The target was a DUF5615 domain-containing protein from Mucilaginibacter, possibly a single domain of the full protein. Its site combined a helical face rich in aromatic side chains with neighbouring strands and loops, including the chain's C-terminal tail. The binder was a nanobody, numbered here sequentially along its chain.

Target sequence: MKFLIDAQISPLLCDILKQKGYDTKHVRELMIGTLTSDSIIMDSADQENRVMITKDYDFYYAHFMYKKPSKLLLITLGNTKNRILFDSIRDNIALIESLFENYDFLELNSEGVVIREI

Starting nanobody: QVQLVESGGGLVQAGGSLRLSCAASRSNISNAILGWYRQAPGKQRELVADILPPGIARYADSVKGRFTIARDNAKNTAYLQMNSLKPEDTAVYYCNALRSTSDVRSLWGQGTQVTVSS

The predicted pose of the binder on its target:
Amino acid sequence: MKFLIDAQISPLLCDILKQKGYDTKHVRELMIGTLTSDSIIMDSADQENRVMITKDYDFYYAHFMYKKPSKLLLITLGNTKNRILFDSIRDNIALIESLFENYDFLELNSEGVVIREI
Amino acid sequence: QVQLVESGGGLVQAGGSLRLSCAASRSNISNAILGWYRQAPGKQRELVADILPPGIARYADSVKGRFTIARDNAKNTAYLQMNSLKPEDTAVYYCNALRSTSDVRSLWGQGTQVTVSS
């Protein structure tokens, strides 16, 4: 399973996922100058068959309307320390991978994983 | 602190109707993505319908044509009109809100029981 980590999330999450054997990129690796549009980010994720991980709920809107990004993990843990996010990913990544076999949109919140797909 | 409170559940005969309400207190949800989920005993919580801030809605195939989600931003309230109810609609129904803030969090109600008798 492959991931693309959005700009608001620490690149250290990429290291954690790579150590677990996942092909993971951070959006900073796609940057052309200081600005890269959401459309370019989503196209890159879909072209490489990556699950996009983001805190930005505007990608909910894009997935709802356009199925783009085609696979989305929305983080809704709030303004929390990176360690809490990293522990939550570690604790749930096996379940997340299993669920993405049948679903395209998941949320990770303080209580666990929610399926956001119809 | 923000609370979501569901109401309108109960016992109804097959073919009947119920209208669920979800009132938010202490915060404006007019910019939130609102959803109704349900969970039957021993089953995973599933998305029934969601509605974007502009009013565009999605429905699970199992409820299309029978259920209608609505939002009333002036009353800070979401609704689920459930018509032609079936025994398989029996579940606890939960309201959800995803707010557009810098500290994105998933807000859940306590749930309301809907029981459809044959």
């Amino acid at each position: 399973m492959k991931f693309l980590i959005d700009a608001q999330i620490s690149p250290l999450l990429c290291d954690i996922l790579k150590q677990k054997g996942y092909d993971t990129k951070h959006v900073r690796e796609l940057m052309i100058g200081t600005l890269t549009s959401d459309s370019i980010i989503m196209d890159s994720a879909d072209q490489e068959n990556r699950v996009m991980i983001t805190k930005d709920y505007d990608f909910y809107y894009a997935h709802f309307m356009y199925k783009k990004p085609s696979k989305l993990l929305l983080i809704t843990l709030g303004n929390t320390k990176n360690r809490i996010l990293f522990d939550s990913i570690r604790d749930n990544i096996a379940l997340i991978e299993s669920l993405f076999e049948n679903y395209d949109f998941l949320e990770l919140n303080s209580e666990g994983v929610v399926i956001r797909e119809i | 602190q923000v609370q979501l409170v569901e109401s309108g559940g109960g016992l109804v005969q097959a073919g009947g109707s119920l209208r669920l309400s979800c009132a938010a207190s202490r915060s404006n949800i007019s910019n939130a993505i609102l959803g109704w989920y349900r969970q039957a005993p021993g089953k995973q919580r599933e998305l029934v319908a969601d509605i974007l801030p502009p009013g565009i809605a999605r429905y699970a195939d199992s409820v299309k044509g029978r259920f209608t989600i609505a939002r009333d931003n002036a009353k800070n309230t979401a609704y689920l009109q459930m018509n032609s109810l079936k025994p398989e609609d029996t579940a606890v129904y939960y309201c959800n809100a995803l707010r557009s803030t810098s500290d994105v969090r998933s807000l859940w109600g306590q749930g309301t029981q809907v029981t459809v008798s044959s």

All structures and binding outcomes here were computed, and none has been measured. Each variant was made from the best design so far, the baseline, and compared with it.

The first variant was L98→P + S106→H, both in CDR3. L98 rested against the target's Y57, Y60 and R116, while S106 hydrogen-bonded to its E107 and R116. The pair was predicted to weaken affinity severely. No reliable bound arrangement emerged, and with both positions changed, neither edit could be singled out.

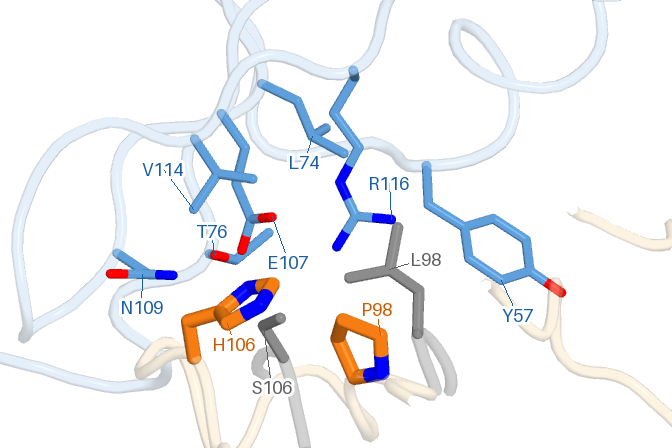
L98→P + S106→H laid onto the baseline pose near target Y57, E107 and R116, with old side chains gray, new ones orange and target residues blue. Dashes in these pictures mark polar contacts in a single prediction; a bond that most other predictions lack is treated as absent in the text.

L98→Y put an aromatic ring in place of that same leucine, beside target Y57, Y60 and R116. Our calculations indicated that it strongly disfavored complex formation. The model could not place the nanobody with confidence, so there were no contacts to explain why tyrosine fared poorly in this background.

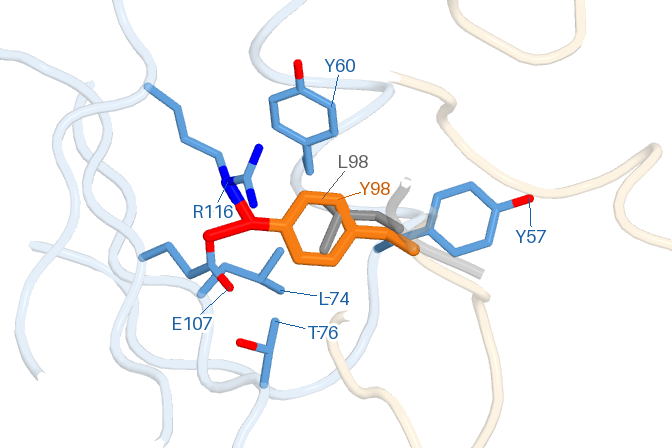
L98→Y with target Y57, Y60, L74 and R116.

L98→P was then tried alone, again replacing the leucine against the target's two tyrosines and R116. It was expected to make a much weaker binder, and no convincing complex formed. Proline was thus damaging without the S106 edit, perhaps because it constrains the backbone and offers little reach toward the target.

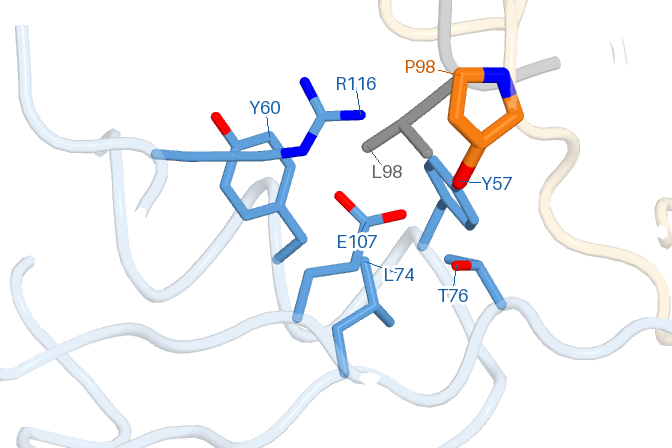
L98→P with target Y57, Y60 and R116.

I33→L + L52→S changed CDR1 and CDR2 together. I33 lay on target Y57 and Y60, and L52 on Y61, F64 and M65. In the model, the pair weighed heavily against complex formation, leaving the pose uncertain. A small polar serine would plausibly cover that hydrophobic patch poorly, though the altered branching at position 33 may also have mattered.

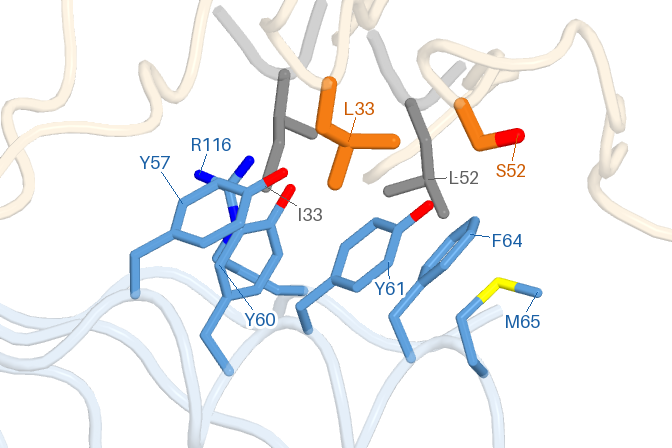
I33→L + L52→S with target Y57, Y60, Y61, F64 and M65.

D50→T replaced a CDR2 aspartate that hydrogen-bonded to target Y60 and sat against F64. Predicted affinity fell sharply, and the nanobody found no dependable position. Threonine can form hydrogen bonds, but its shorter, uncharged side chain may not stand in for a carboxylate accepting one from tyrosine.

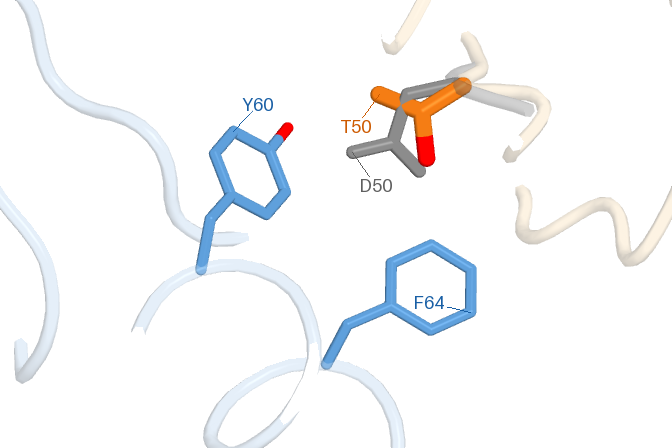
D50→T laid onto the baseline pose, with target Y60 and F64.

D50→G removed the side chain touching target Y60 and F64 altogether. The calculations indicated that this, too, strongly disfavored the complex, with no trustworthy pose. Together the two substitutions suggested that the aspartate's bond to Y60 helped anchor the interface.

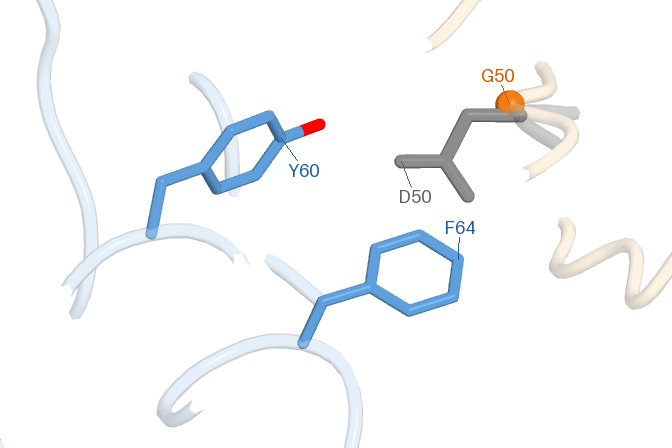
D50→G with target Y60 and F64.

L98→D introduced a negative charge where leucine had touched target Y57, Y60 and R116. Swapping it in was predicted to leave a weaker binder. D98 hydrogen-bonded to Y60, lay against it and formed a salt bridge with R116, while the nanobody's framework Q44 and R45 picked up contacts around target I115 and E111. However, its N31, L52 and I56 lost contacts with target Y57, Y61 and M65, respectively. The nanobody seemed to have shifted toward the strands, giving up more on the helical face than it gained.

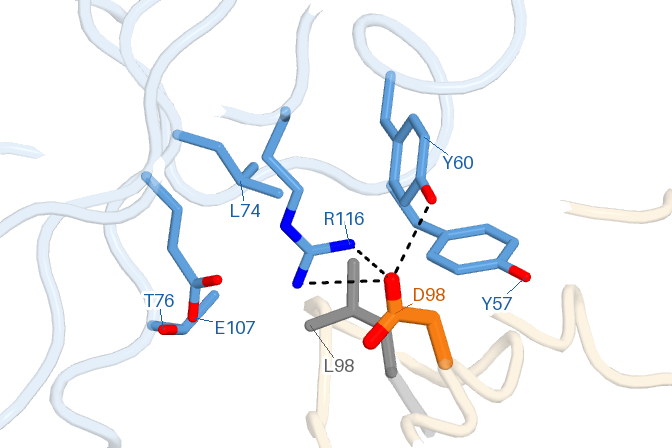
L98→D with target Y57, Y60, E107 and R116.

Y59→L altered a CDR2 tyrosine that only grazed target I118. The edit was computed to disfavor complex formation, and the pose became unreliable. So marginal a contact did not explain the loss; the tyrosine may have supported the nanobody's own structure.

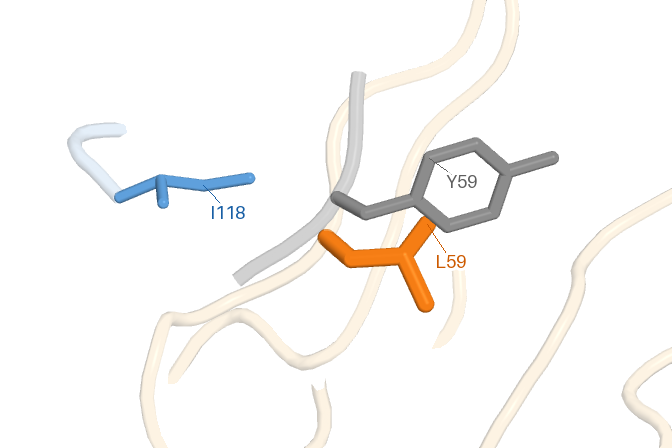
Y59→L with target I118.

R105→D reversed the charge of a CDR3 residue lying against target G78. Predicted affinity stayed about the same. D105 made no persistent contact, and the nanobody's D103 lost its hydrogen bond to the backbone of target N79, but its L98 and V104 gained contacts with target L74 and D56. The arginine appeared dispensable, and the baseline was retained.

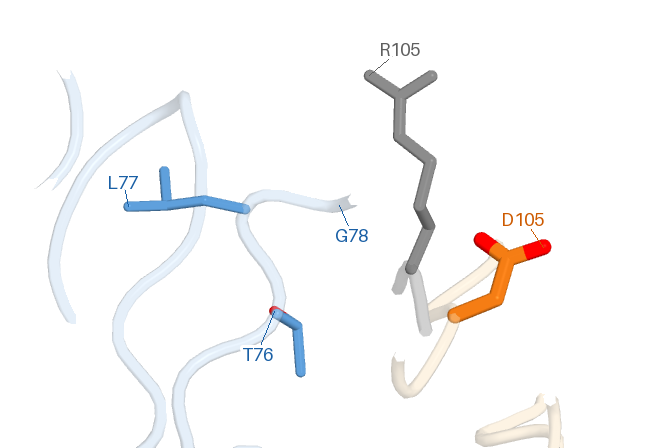
R105→D with target T76, L77 and G78.

A57→W + S106→R enlarged two small residues: the nanobody's A57, which just brushed target F64, and S106, which hydrogen-bonded to E107 and R116. Our calculations indicated that the pair greatly disfavored binding, with no well-defined complex. Arginine might have crowded or repelled target R116, and tryptophan might not have fitted, but their effects were not separated.

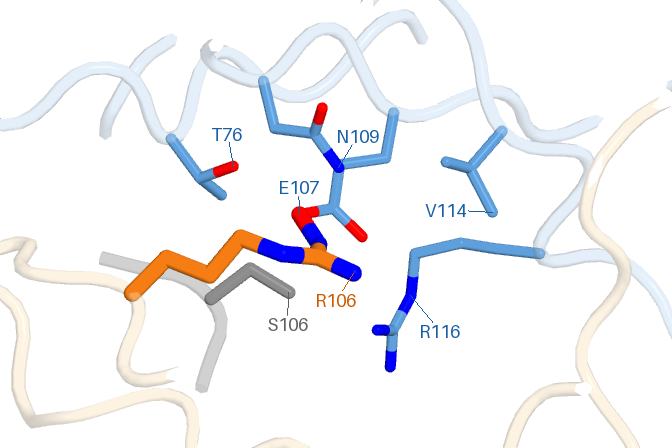
The S106→R edit with target T76, E107, N109, V114 and R116.

N96→D changed a CDR3 asparagine that hydrogen-bonded to target R116. It was predicted to make a far weaker binder, and no credible pose was found. A salt bridge might have seemed an easy gain, and the contacts left the result unexplained. One possibility was that burying a charge here cost more than the arginine could repay.

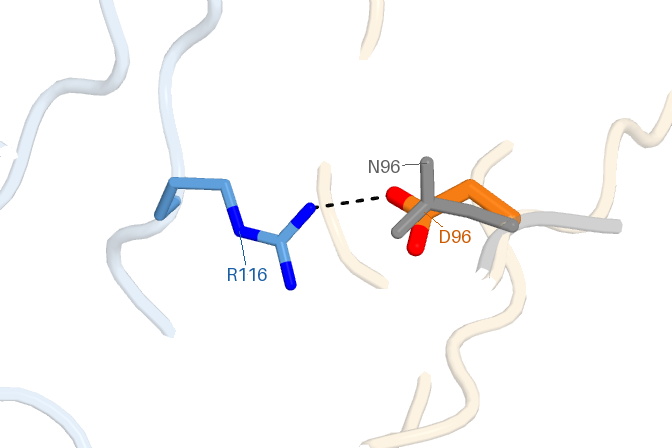
N96→D with target R116.

S100→K + V104→P changed a serine resting on target Y57 and a valine whose backbone hydrogen-bonded to that of G78. The pair was predicted to favor complex formation and became the baseline. K100 kept the Y57 contact and added a salt bridge to target D58, while P104 preserved the G78 bond and settled against K55. Lysine's long chain suits lying along a ring while reaching an acid, and proline may have steadied CDR3. Neither edit was tried alone, so the credit was shared.

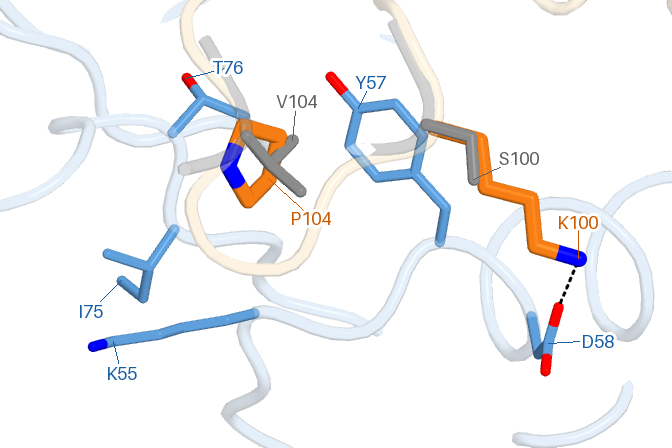
S100→K + V104→P with target K55, Y57 and D58.

L98→Q was made on this new baseline, where the leucine touched target Y57, Y60 and T76. Modelled affinity dropped steeply, and the binding arrangement was unresolved. Glutamine is similar in bulk, but its polar amide was probably a poor substitute for a hydrophobic surface against the tyrosines.

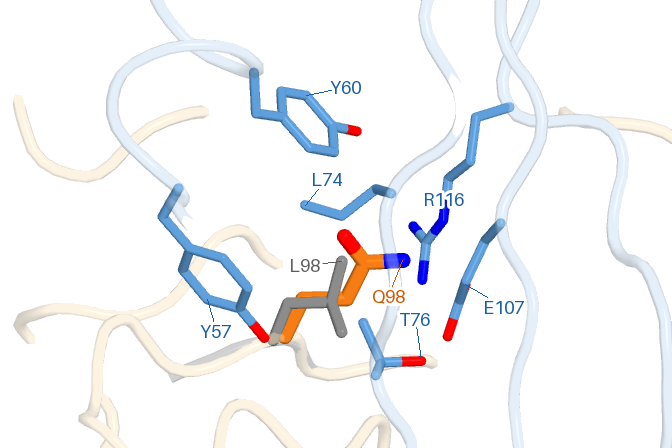
L98→Q laid onto the baseline pose, with target Y57, Y60 and T76.

L98→Y was tried again, now alongside K100 and P104, replacing the leucine against target Y57, Y60 and T76. The calculations indicated that it favored the complex, and it was carried forward. Y98 kept those contacts, reached L74 and hydrogen-bonded to the backbone of target K55. Elsewhere, the nanobody's S102 gained a backbone hydrogen bond to target N79 and S106 touched T76, while D103 lost contact with G78. The ring seemed to fill the space more fully, with its hydroxyl available for bonding. Since the same edit had fared badly before, the two earlier CDR3 changes presumably positioned the loop to accommodate it.

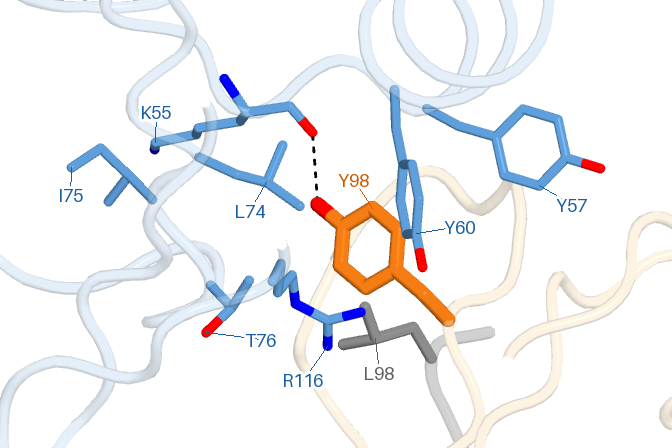
L98→Y with target K55, Y57, Y60, L74 and T76.

R58→L replaced a CDR2 arginine that lay on target F64 and I118, hydrogen-bonded to the backbone of R116 and formed a salt bridge with E117, though it also sat near the positive K67. The swap was expected to leave a much weaker binder, and yielded no secure pose. Relieving the repulsion apparently could not make up for losing the polar links to the target's tail.

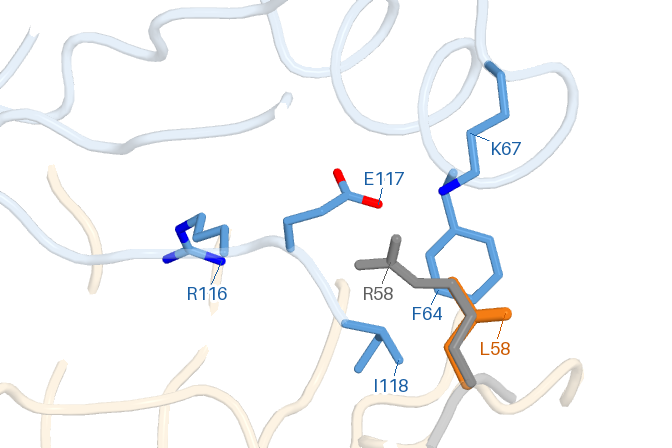
R58→L laid onto the baseline pose, with target F64, K67, R116, E117 and I118.

Y98→P removed the ring that touched target Y57, Y60, L74 and T76 and the hydrogen bond to K55. It was computed to disfavor complex formation strongly, with no reliable placement. Proline had now fared poorly in both backgrounds, consistent with too little reach or an unsuitable backbone shape.

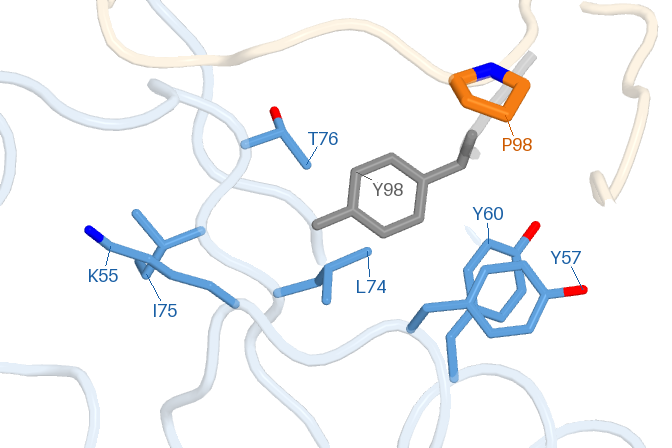
Y98→P laid onto the baseline pose, with target K55, Y57, Y60, L74 and T76.

Y98→E + R99→Y replaced that same well-connected tyrosine and an arginine that only skimmed target Y57. Predicted affinity was greatly reduced. E98 touched Y60 and formed a salt bridge with R116, but sat near the target's negative E107 and lacked the contacts with K55, Y57, L74 and T76. Y99 remained peripheral, and the nanobody's I33 lost contact with target Y61. As with aspartate, a salt bridge at 98 seemed a poor trade for packing, although the second edit may have contributed.

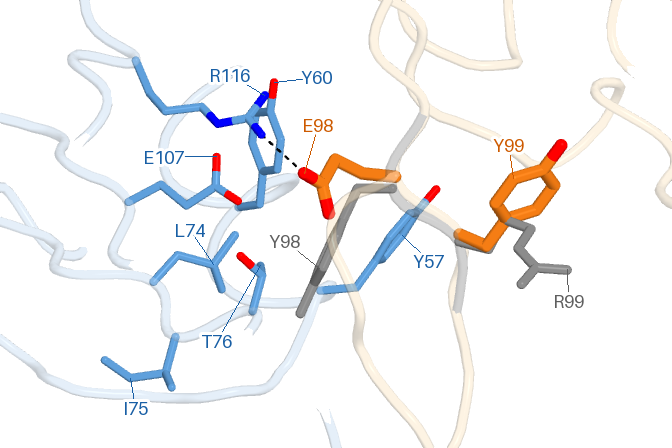
Y98→E + R99→Y with target Y57, Y60, E107 and R116.

I56→K + S102→G changed a CDR2 isoleucine lying on target F64 and M65 and a serine whose backbone hydrogen-bonded to N79. Our calculations indicated that the pair was roughly neutral, so it was not kept. K56 covered the same residues, probably with its aliphatic stem, and G102 retained the backbone bond. Nearby, the nanobody's P104 gained contact with target G78 and R105 bonded to the backbone of L77, while D103 no longer lay against N79.

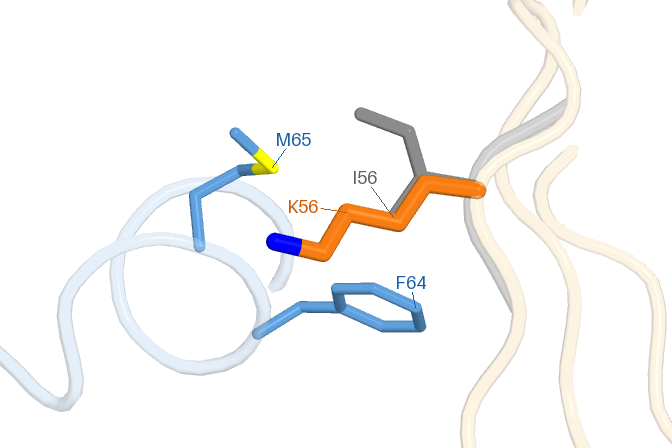
The I56→K edit with target F64 and M65.

S102→G alone removed the side chain of the residue bonded through its backbone to target N79. It was predicted to leave an equally good binder, and the baseline stood. The bond survived, as one would expect of a main-chain interaction, while P104 again gained contact with target G78 and D103 lost its packing against N79. This also implied that I56→K had made little difference.

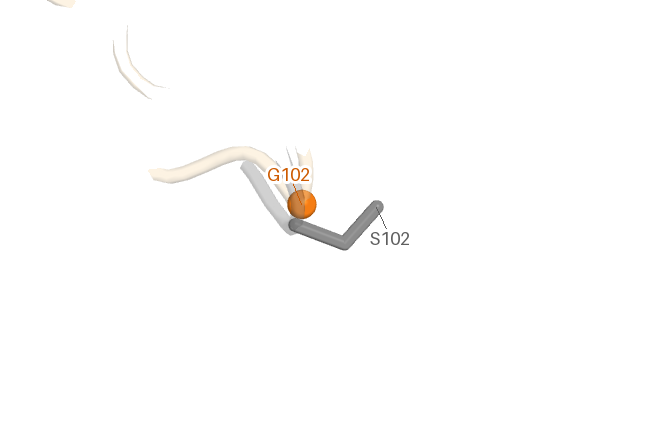
S102→G, with no target residue close enough to be drawn.

The best design overall carried L98→Y + S100→K + V104→P, all in CDR3. It was predicted to bind far better than the starting nanobody, with a confidently modelled interface.

Final nanobody: QVQLVESGGGLVQAGGSLRLSCAASRSNISNAILGWYRQAPGKQRELVADILPPGIARYADSVKGRFTIARDNAKNTAYLQMNSLKPEDTAVYYCNAYRKTSDPRSLWGQGTQVTVSS

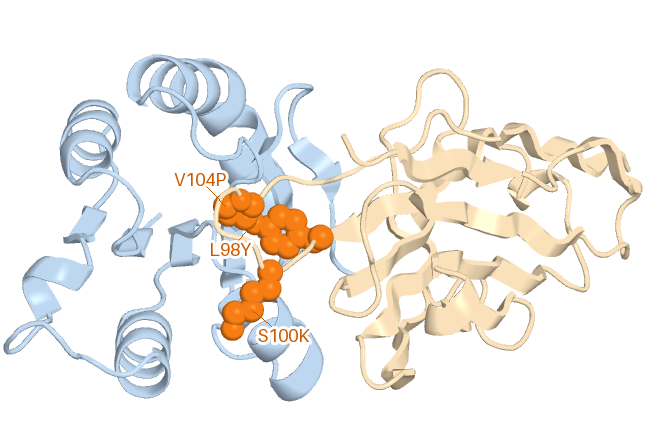
The final complex, with the target pale blue, the nanobody pale orange and the side chains that differ from the start as orange spheres.

The predictions favored a binder that covered the target's helical face while holding its C-terminal tail with polar contacts. On the helical face, that meant an aspartate at nanobody position 50 bonded to target Y60, with hydrophobic I33 and L52 over the aromatic patch, though those two were only changed together. At the tail, it meant an arginine at 58 reaching target E117 and the R116 backbone, and a neutral asparagine at 96 facing R116. The small S106 bonded to target E107 and R116, and was replaced only in pairs that fared badly.

In CDR3, the predictions favored lysine at 100, reaching target D58, together with proline at 104 against target K55. With those in place, tyrosine outperformed leucine at 98, lying against target Y57, Y60, L74 and T76; without them, leucine was preferred. Nanobody positions 56, 102 and 105 tolerated the changes tried. The calculations argued against proline, glutamine or an acid at 98, an acid at 96, and the loss of D50, R58 or Y59. Above all, they discouraged buying a salt bridge to target R116 at the expense of packing on the helical face.